Client: The target is a HEAT repeat domain-containing protein from Bacteroidota.

Target sequence: MSKIHSNTNFYKQLESSLSTSTEEQRKIWANKIIEENISIADISDLLKCEYKIASRFLWLVGRIGMSNPNKLLPELPYLLKVCNQINPTYKTSFANFWLMAGVPVENECEAIDLLFKRLLSKETNVTIKSRSLYVLFKLSKKYPEIKNELKFCIEDQMEKYSNDFKKKSIKILRELSDKPADIHR

Starting minibinder sequence: SLEDEIKEARKSLPDKGSGVLAKFVGDEIVSILESAGDNPTKDEKNEIEFLVVIFNDVVKESRQR

Predicted structure:
């Protein structure tokens, strides 16, 4: 009873205030969500609101993940499903979510496809490309079969961007190219 | 300082797996700090905070066997 009414009141507070919220206010709300164990799914209808509200909700989810990735991880399959239903462009935030919390096993295939698409697209900014690269690098330890595709994508992208991205790419390519699976450890 | 903490953590990072990722993230933090100087923009502050969280997690992961 009180939890249902409290979540409804909290939802309304977010709906009215997210679009003008500061980082400090979102930190306060993230702490409340964590401490009271409020379901992120229960407030995810905020994604149906106007873009300014939906985008700041995604920033709030990112703040939750920074503070408590274990709270975020189990919520990611539902959030991914909802983003696909409402507006697939909201999945841009998932490179950060997955980097913070990990990729749920059931979402690994979709994550791999999405992250390679983002890495290769000229429309993806360098920050999101870097986050995509980091997540794919972590996944390549679990799934060595994606290493060759990752190497090819890095080589394709390396000459198109800043010297900083190029330096990172060279280091990653070195790790991917000459290391067999750890058969002998 | 943050740079000093990153430098200290780097000394014992392995040259494979999560240790390599930790070095990348650490190098990105240092790059932003050097570019921003004493008065980082709001966007630079937010990026540093995010990357520090990632750095600490990946360093911890690299220490677990």
């Amino acid at each position: 009873m009180s939890k249902i009414h409290s979540n409804t009141n909290f939802y309304k507070q977010l709906e009215s205030s997210l679009s003008t919220s500061t980082e400090e206010q979102r930190k306060i709300w993230a702490n409340k969500i964590i401490e009271e164990n409020i379901s992120i799914a229960d407030i995810s209808d905020l994604l149906k609101c106007e873009y300014k509200i939906a985008s700041r909700f995604l920033w709030l989810v990112g703040r939750i993940g920074m503070s408590n990735p274990n709270k975020l991880l189990p919520e990611l399959p539902y959030l991914l499903k909802v983003c696909n239903q409402i507006n697939p462009t909201y999945k841009t935030s998932f490179a950060n979510f997955w980097l913070m919390a990990g990729v749920p096993v059931e979402n690994e295939c979709e994550a791999i496809d999405l992250l390679f698409k983002r890495l290769l697209s000229k429309e993806t900014n360098v920050t999101i490309k870097s986050r995509s690269l980091y997540v794919l690098f972590k996944l390549s330890k679990k799934y060595p079969e994606i290493k060759n595709e990752l190497k090819f994508c890095i080589e394709d992208q390396m000459e198109k961007y800043s010297n900083d991205f190029k330096k990172k790419s060279i280091k990653i390519l070195r790790e991917l190219s000459d290391k067999p699976a750890d058969i002998h450890r | 300082s943050l740079e000093d903490e990153i430098k200290e953590a780097r000394k014992s990072l392995p040259d494979k797996g999560s240790g390599v990722l930790a070095k990348f993230v650490g190098d990105e933090i240092v790059s932003i700090l050097e570019s921003a100087g004493d008065n980082p923009t709001k966007d630079e502050k937010n990026e540093i905070e995010f990357l520090v969280v990632i750095f600490n997690d990946v360093v911890k992961e690299s220490r677990q066997r």

Consultant: The structures, and every verdict on whether a mutation strengthens, weakens or preserves binding, come from computation rather than measurement.

Client: The first trial is E49K in the binder. What does it do?

Consultant: E49 sits on binder helix 3 and forms salt bridges with the target's K27 and R63. The variant is a poorer predicted binder than the template, meaning the best design so far, which for now is the starting sequence. It has no reliable placement on the target, so the contacts of K49 are unknown. The likely problem is that reversing the charge removes the salt bridges and brings a positive side chain up to a positive patch.

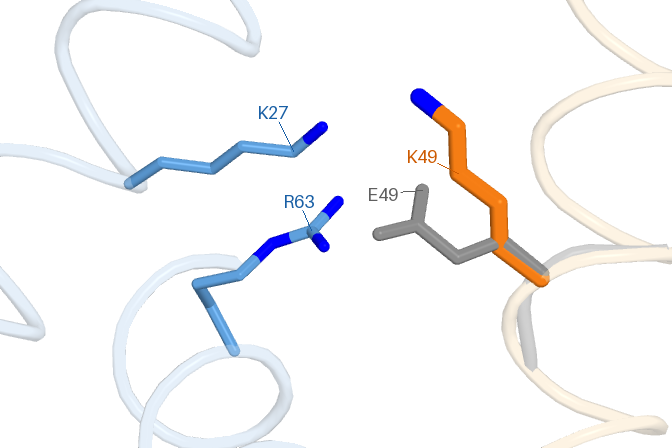
E49K overlaid on the template's pose near target K27 and R63, with the old side chain in gray, the new one in orange and target residues in blue. These views use one predicted model apiece and draw its polar contacts as dashes; the discussion ignores those that don't recur across predictions.

Client: What about an uncharged residue there, with E49Y?

Consultant: This replaces the same glutamate that pairs with target K27 and R63, and it too gives a poorer predicted binder, with no dependable bound structure. Tyrosine adds no positive charge, so repulsion alone cannot explain both results. Together they suggest that the negative charge itself matters, and E49 stays.

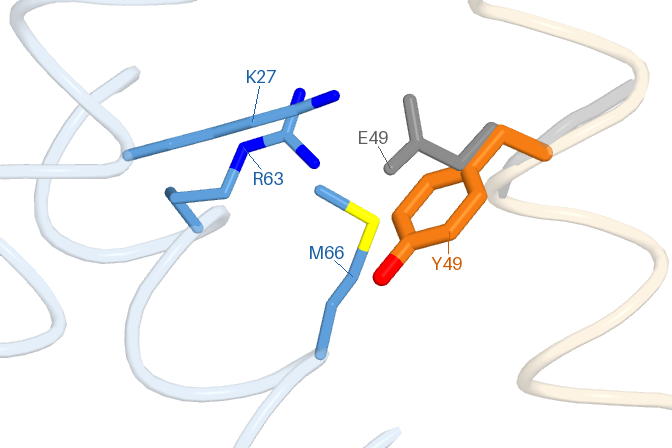
E49Y superposed on the template's pose, with target K27, R63 and M66.

Client: How does L21Y fare?

Consultant: L21, on binder helix 2, rests against the target's Y134, F137 and K138. With tyrosine there, the design is a poorer predicted binder. Its position on the target is uncertain, so I can only infer that a larger, rigid ring with a polar hydroxyl fits badly where leucine lies among the aromatic rings and the lysine's carbon chain.

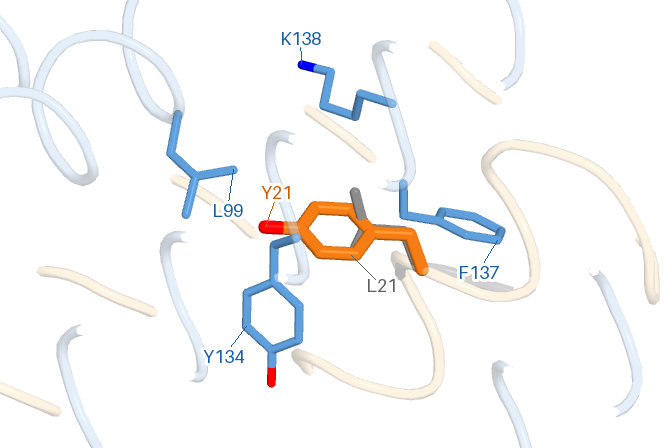
L21Y overlaid on the template's pose, with target L99, Y134, F137 and K138.

Client: And a smaller side chain, L21A?

Consultant: That trims the leucine touching target Y134, F137 and K138 to a methyl group. The result is again a poorer predicted binder, without a well-defined complex. Alanine suits a helix but is probably too short to cover this surface. With both a larger and a smaller residue falling behind, the site seems to favor leucine's size and shape.

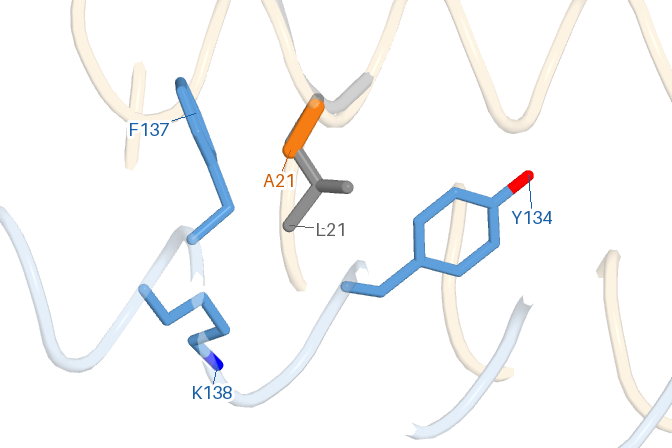
L21A placed on the template's pose beside target Y134, F137 and K138.

Client: What happens with S18A?

Consultant: S18 lies at the start of binder helix 2 and hydrogen bonds to the target's K141. The alanine variant is a poorer predicted binder, and no trustworthy arrangement emerges for it. Removing the hydroxyl rules out that hydrogen bond. Serine can also stabilize the beginning of a helix, though, so the cost could lie in the binder's local shape as well.

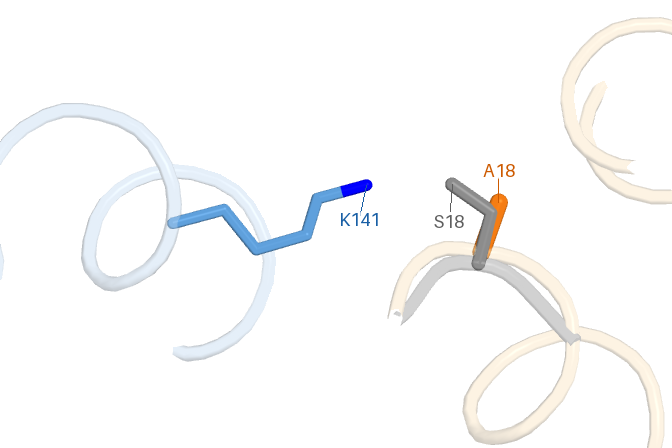
S18A superposed on the template's pose, with target K141.

Client: What does I54W do?

Consultant: I54, on binder helix 3, makes hydrophobic contact with the target's L99 and M100. Tryptophan makes the design a poorer predicted binder, and the modelled complex is too uncertain for its contacts to be read. Both residues are hydrophobic, so the likelier difficulty is accommodating the broad indole ring.

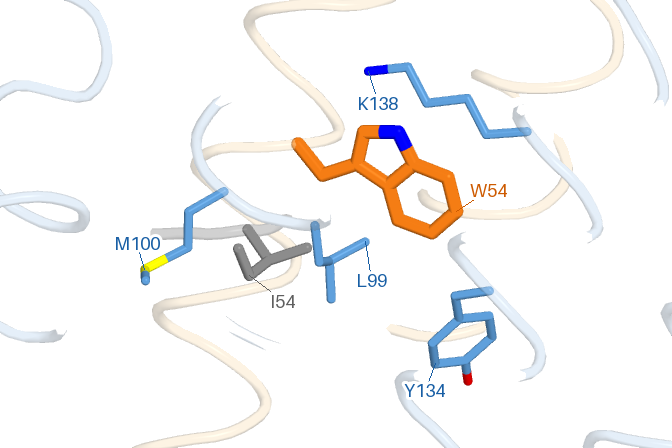
I54W with target L99, M100, Y134 and K138.

Client: How about E28L?

Consultant: From binder helix 2, E28 forms salt bridges with the target's R131 and K168 and a hydrogen bond with its Y134. This trial yields a poorer predicted binder with no settled position on the target. Leucine can make none of those polar interactions, and it presumably leaves the target's charged groups short of a partner. The starting sequence remains the template.

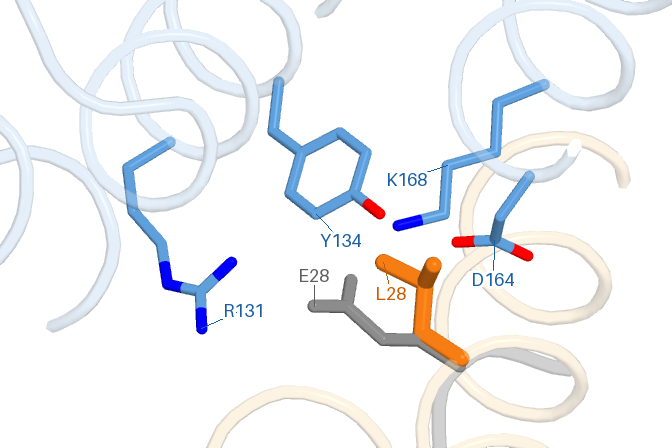
E28L overlaid on the template's pose, with target R131, Y134, D164 and K168.

Client: What comes of D57K?

Consultant: D57 is on binder helix 3 and has no consistent contact with the target. The lysine variant is a better predicted binder and becomes the template. The contacts do not explain why: K57 sits near the target's K138, a like charge, and the hydrogen bond from binder S18 to target K141 is lost. Lysine generally favors a helix more than aspartate does, so a steadier helix 3 is one possibility. The result also suggests that the S18 hydrogen bond is dispensable, at least in this design.

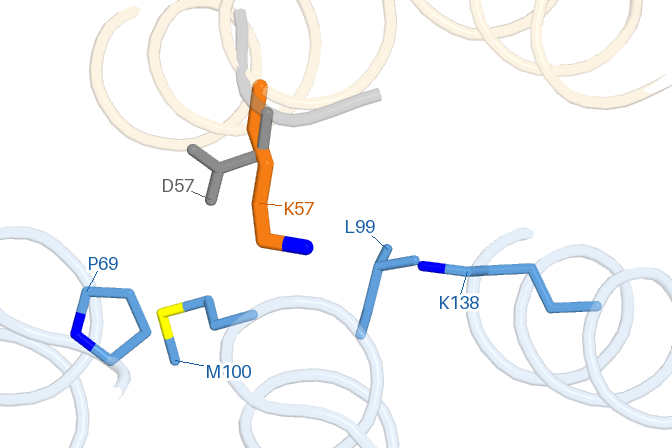
D57K with target P69, L99, M100 and K138.

Client: With K57 in place, what is the effect of L51R?

Consultant: In this template, L51 on binder helix 3 lies against the target's R131. Arginine there produces a far poorer predicted binder, whose bound arrangement is unresolved. A plausible reason is that it sets a positive charge beside R131, which the binder otherwise meets with glutamates. Losing leucine may also disturb packing between the binder's own helices. L51 is kept.

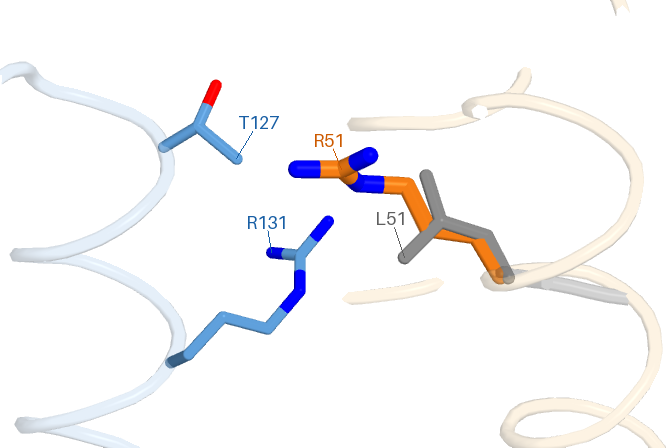
L51R placed on the template's pose near target T127 and R131.

Client: And V20L?

Consultant: V20, on binder helix 2, touches the target's K171 in the current template. This mutation gives a far better predicted binder and is carried forward with D57K. L20 still touches K171, so no new partner accounts for such a large gain. Leucine reaches farther and may fit more snugly along the lysine's carbon chain. It is also a better helix former than valine, which branches right next to the backbone.

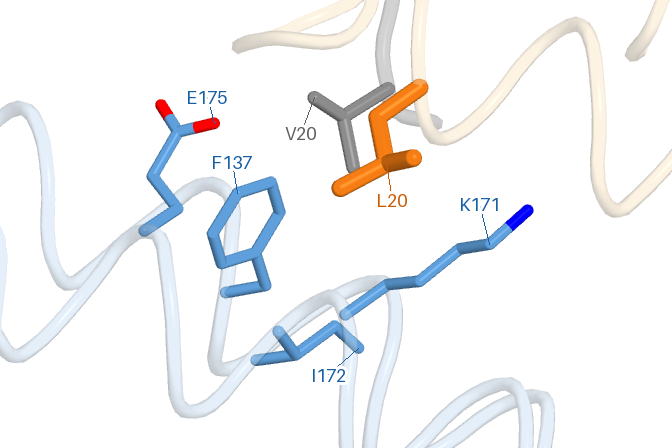
V20L with target F137, K171, I172 and E175.

Client: How does I54W behave on this updated template?

Consultant: The binder's I54 still sits against target L99 and M100. Next to the template, the tryptophan variant is a far poorer predicted binder. Here the new contacts can be read: W54 keeps target L99, leaves M100 and reaches R131 and Y134, while binder E28 loses its hydrogen bond to Y134. The large ring appears to intrude on the polar network around E28, which could also explain the earlier trial of this mutation. I54 stays.

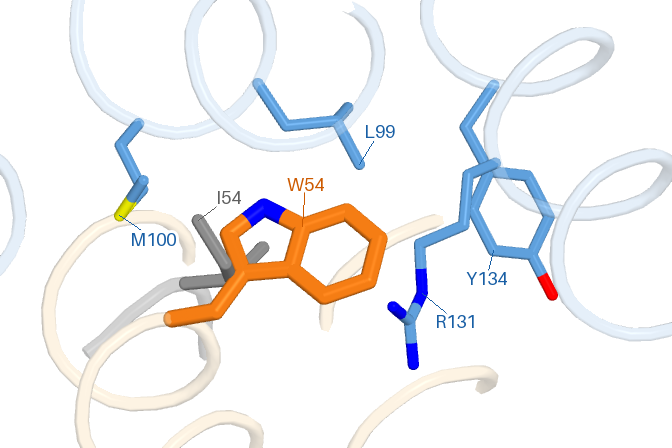
I54W with target L99, M100, R131 and Y134.

Client: What about F24L?

Consultant: F24, in the middle of binder helix 2, nestles among the target's Y134, K168, K171 and I172. With leucine, the design is a better predicted binder, so F24L joins the template. L24 keeps all of those partners. Nearby, binder L20 gains contact with target E175, and binder D27 regains a salt bridge with target K171 that the starting design has. The aromatic ring seems unnecessary, and a smaller hydrophobic side chain may let the helix settle more closely against the target.

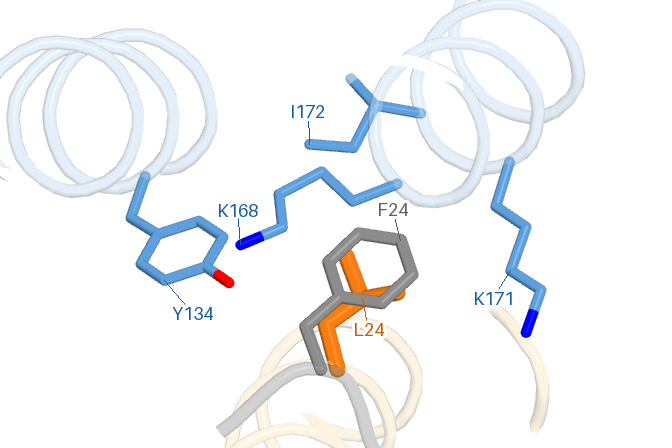
F24L with target Y134, K168, K171 and I172.

Client: What does L21K do?

Consultant: In the template, the binder's L21 leans on target Y134 and K138. Lysine turns it into a far poorer predicted binder. K21 finds no lasting contact with the target, and the binder adopts a different pose. The mutation probably removes a hydrophobic anchor while introducing a charge that K138 repels. Leucine is retained, having ranked above tyrosine, alanine and lysine here.

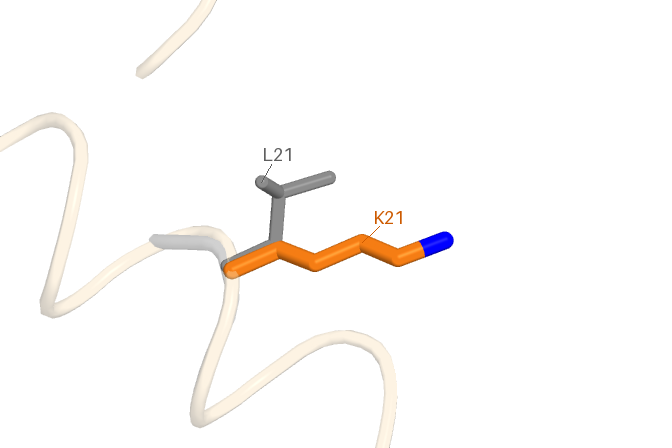
L21K, with the template binder superposed on the variant's pose and no target residue near enough to be drawn.

Client: How does E28L fare now that L20, L24 and K57 are present?

Consultant: The binder's E28 still pairs with target R131 and K168, and it both hydrogen bonds to and rests against target Y134. The leucine variant is a far poorer predicted binder and cannot be placed on the target with any certainty. The gains elsewhere apparently do not make up for losing this carboxylate, so E28 remains.

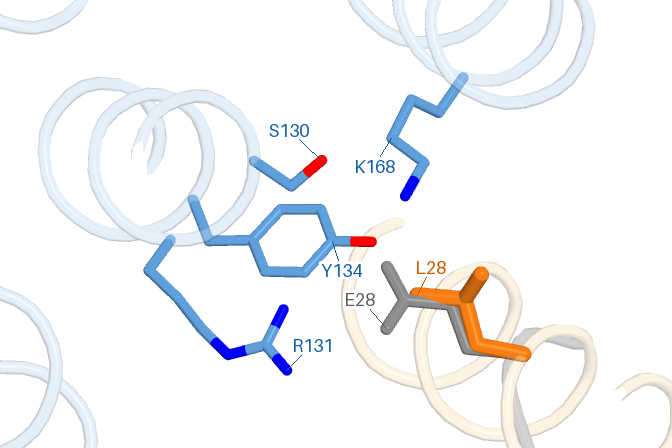
E28L overlaid on the template's pose, with target S130, R131, Y134 and K168.

Client: And I54V?

Consultant: This shortens by one carbon the binder isoleucine that contacts target L99 and M100. The variant is a comparable predicted binder, and the template is left as it is. V54 keeps both partners. Elsewhere, binder K57 picks up a contact with target A101, and binder E49 loses one with target M66. Set beside the tryptophan trials, this suggests that the site tolerates a slightly smaller branched side chain more readily than a much larger ring.

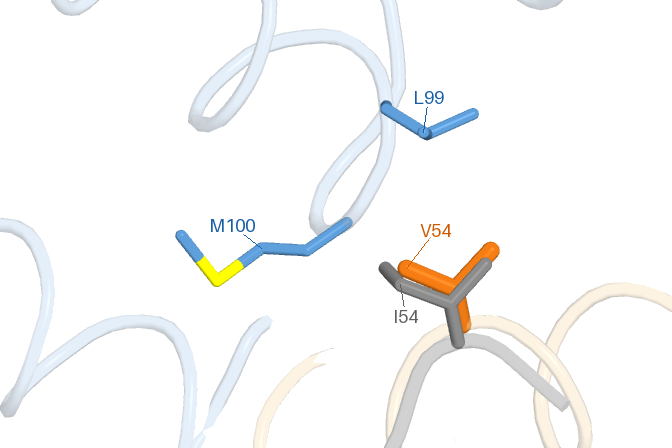
I54V with target L99 and M100.

Client: Which design ranks highest overall?

Consultant: The one carrying V20L, F24L and D57K. It is a far better predicted binder than the starting design, and its interface is modelled with confidence.

Final sequence: SLEDEIKEARKSLPDKGSGLLAKLVGDEIVSILESAGDNPTKDEKNEIEFLVVIFNKVVKESRQR

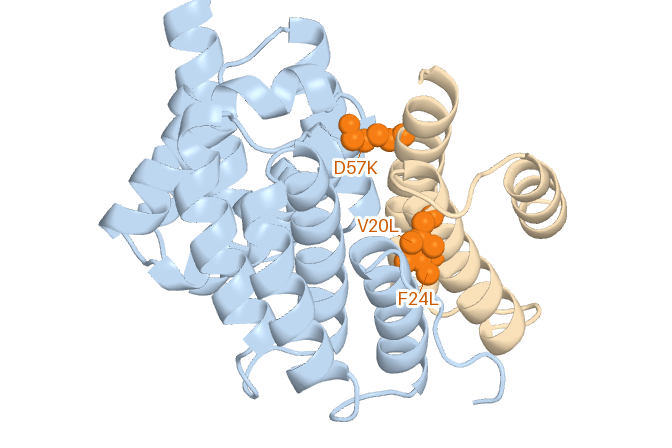
The whole final complex, with the target in pale blue, the binder in pale orange and the side chains that differ from the start as orange spheres.

Client: So what does this target want from a binder?

Consultant: The predictions favor hydrophobic side chains of the right size on helices 2 and 3, with acidic residues placed to meet the target's lysines and arginines. On binder helix 2, leucine is the preferred residue among those tried at positions 20, 21 and 24, which together cover target Y134, K138, K171, I172 and E175. On helix 3, position 54 suits isoleucine or valine against target L99 and M100.

Among the polar positions, the predictions favor glutamate at binder position 28, facing target R131, Y134 and K168, and at 49, facing target K27 and R63. Serine ranks above alanine at binder position 18, and lysine above aspartate at 57, though the reasons are unclear. The binder's V25, F50 and V53 add hydrophobic contact, and its D27, E47 and E61 add salt bridges, but no trial tests them.

The changes to avoid in the binder, according to the predictions, are removing the negative charge at 28 or 49, putting a positive charge at 21 or 51, shrinking 21 to alanine, and introducing a bulky aromatic ring at 21 or 54.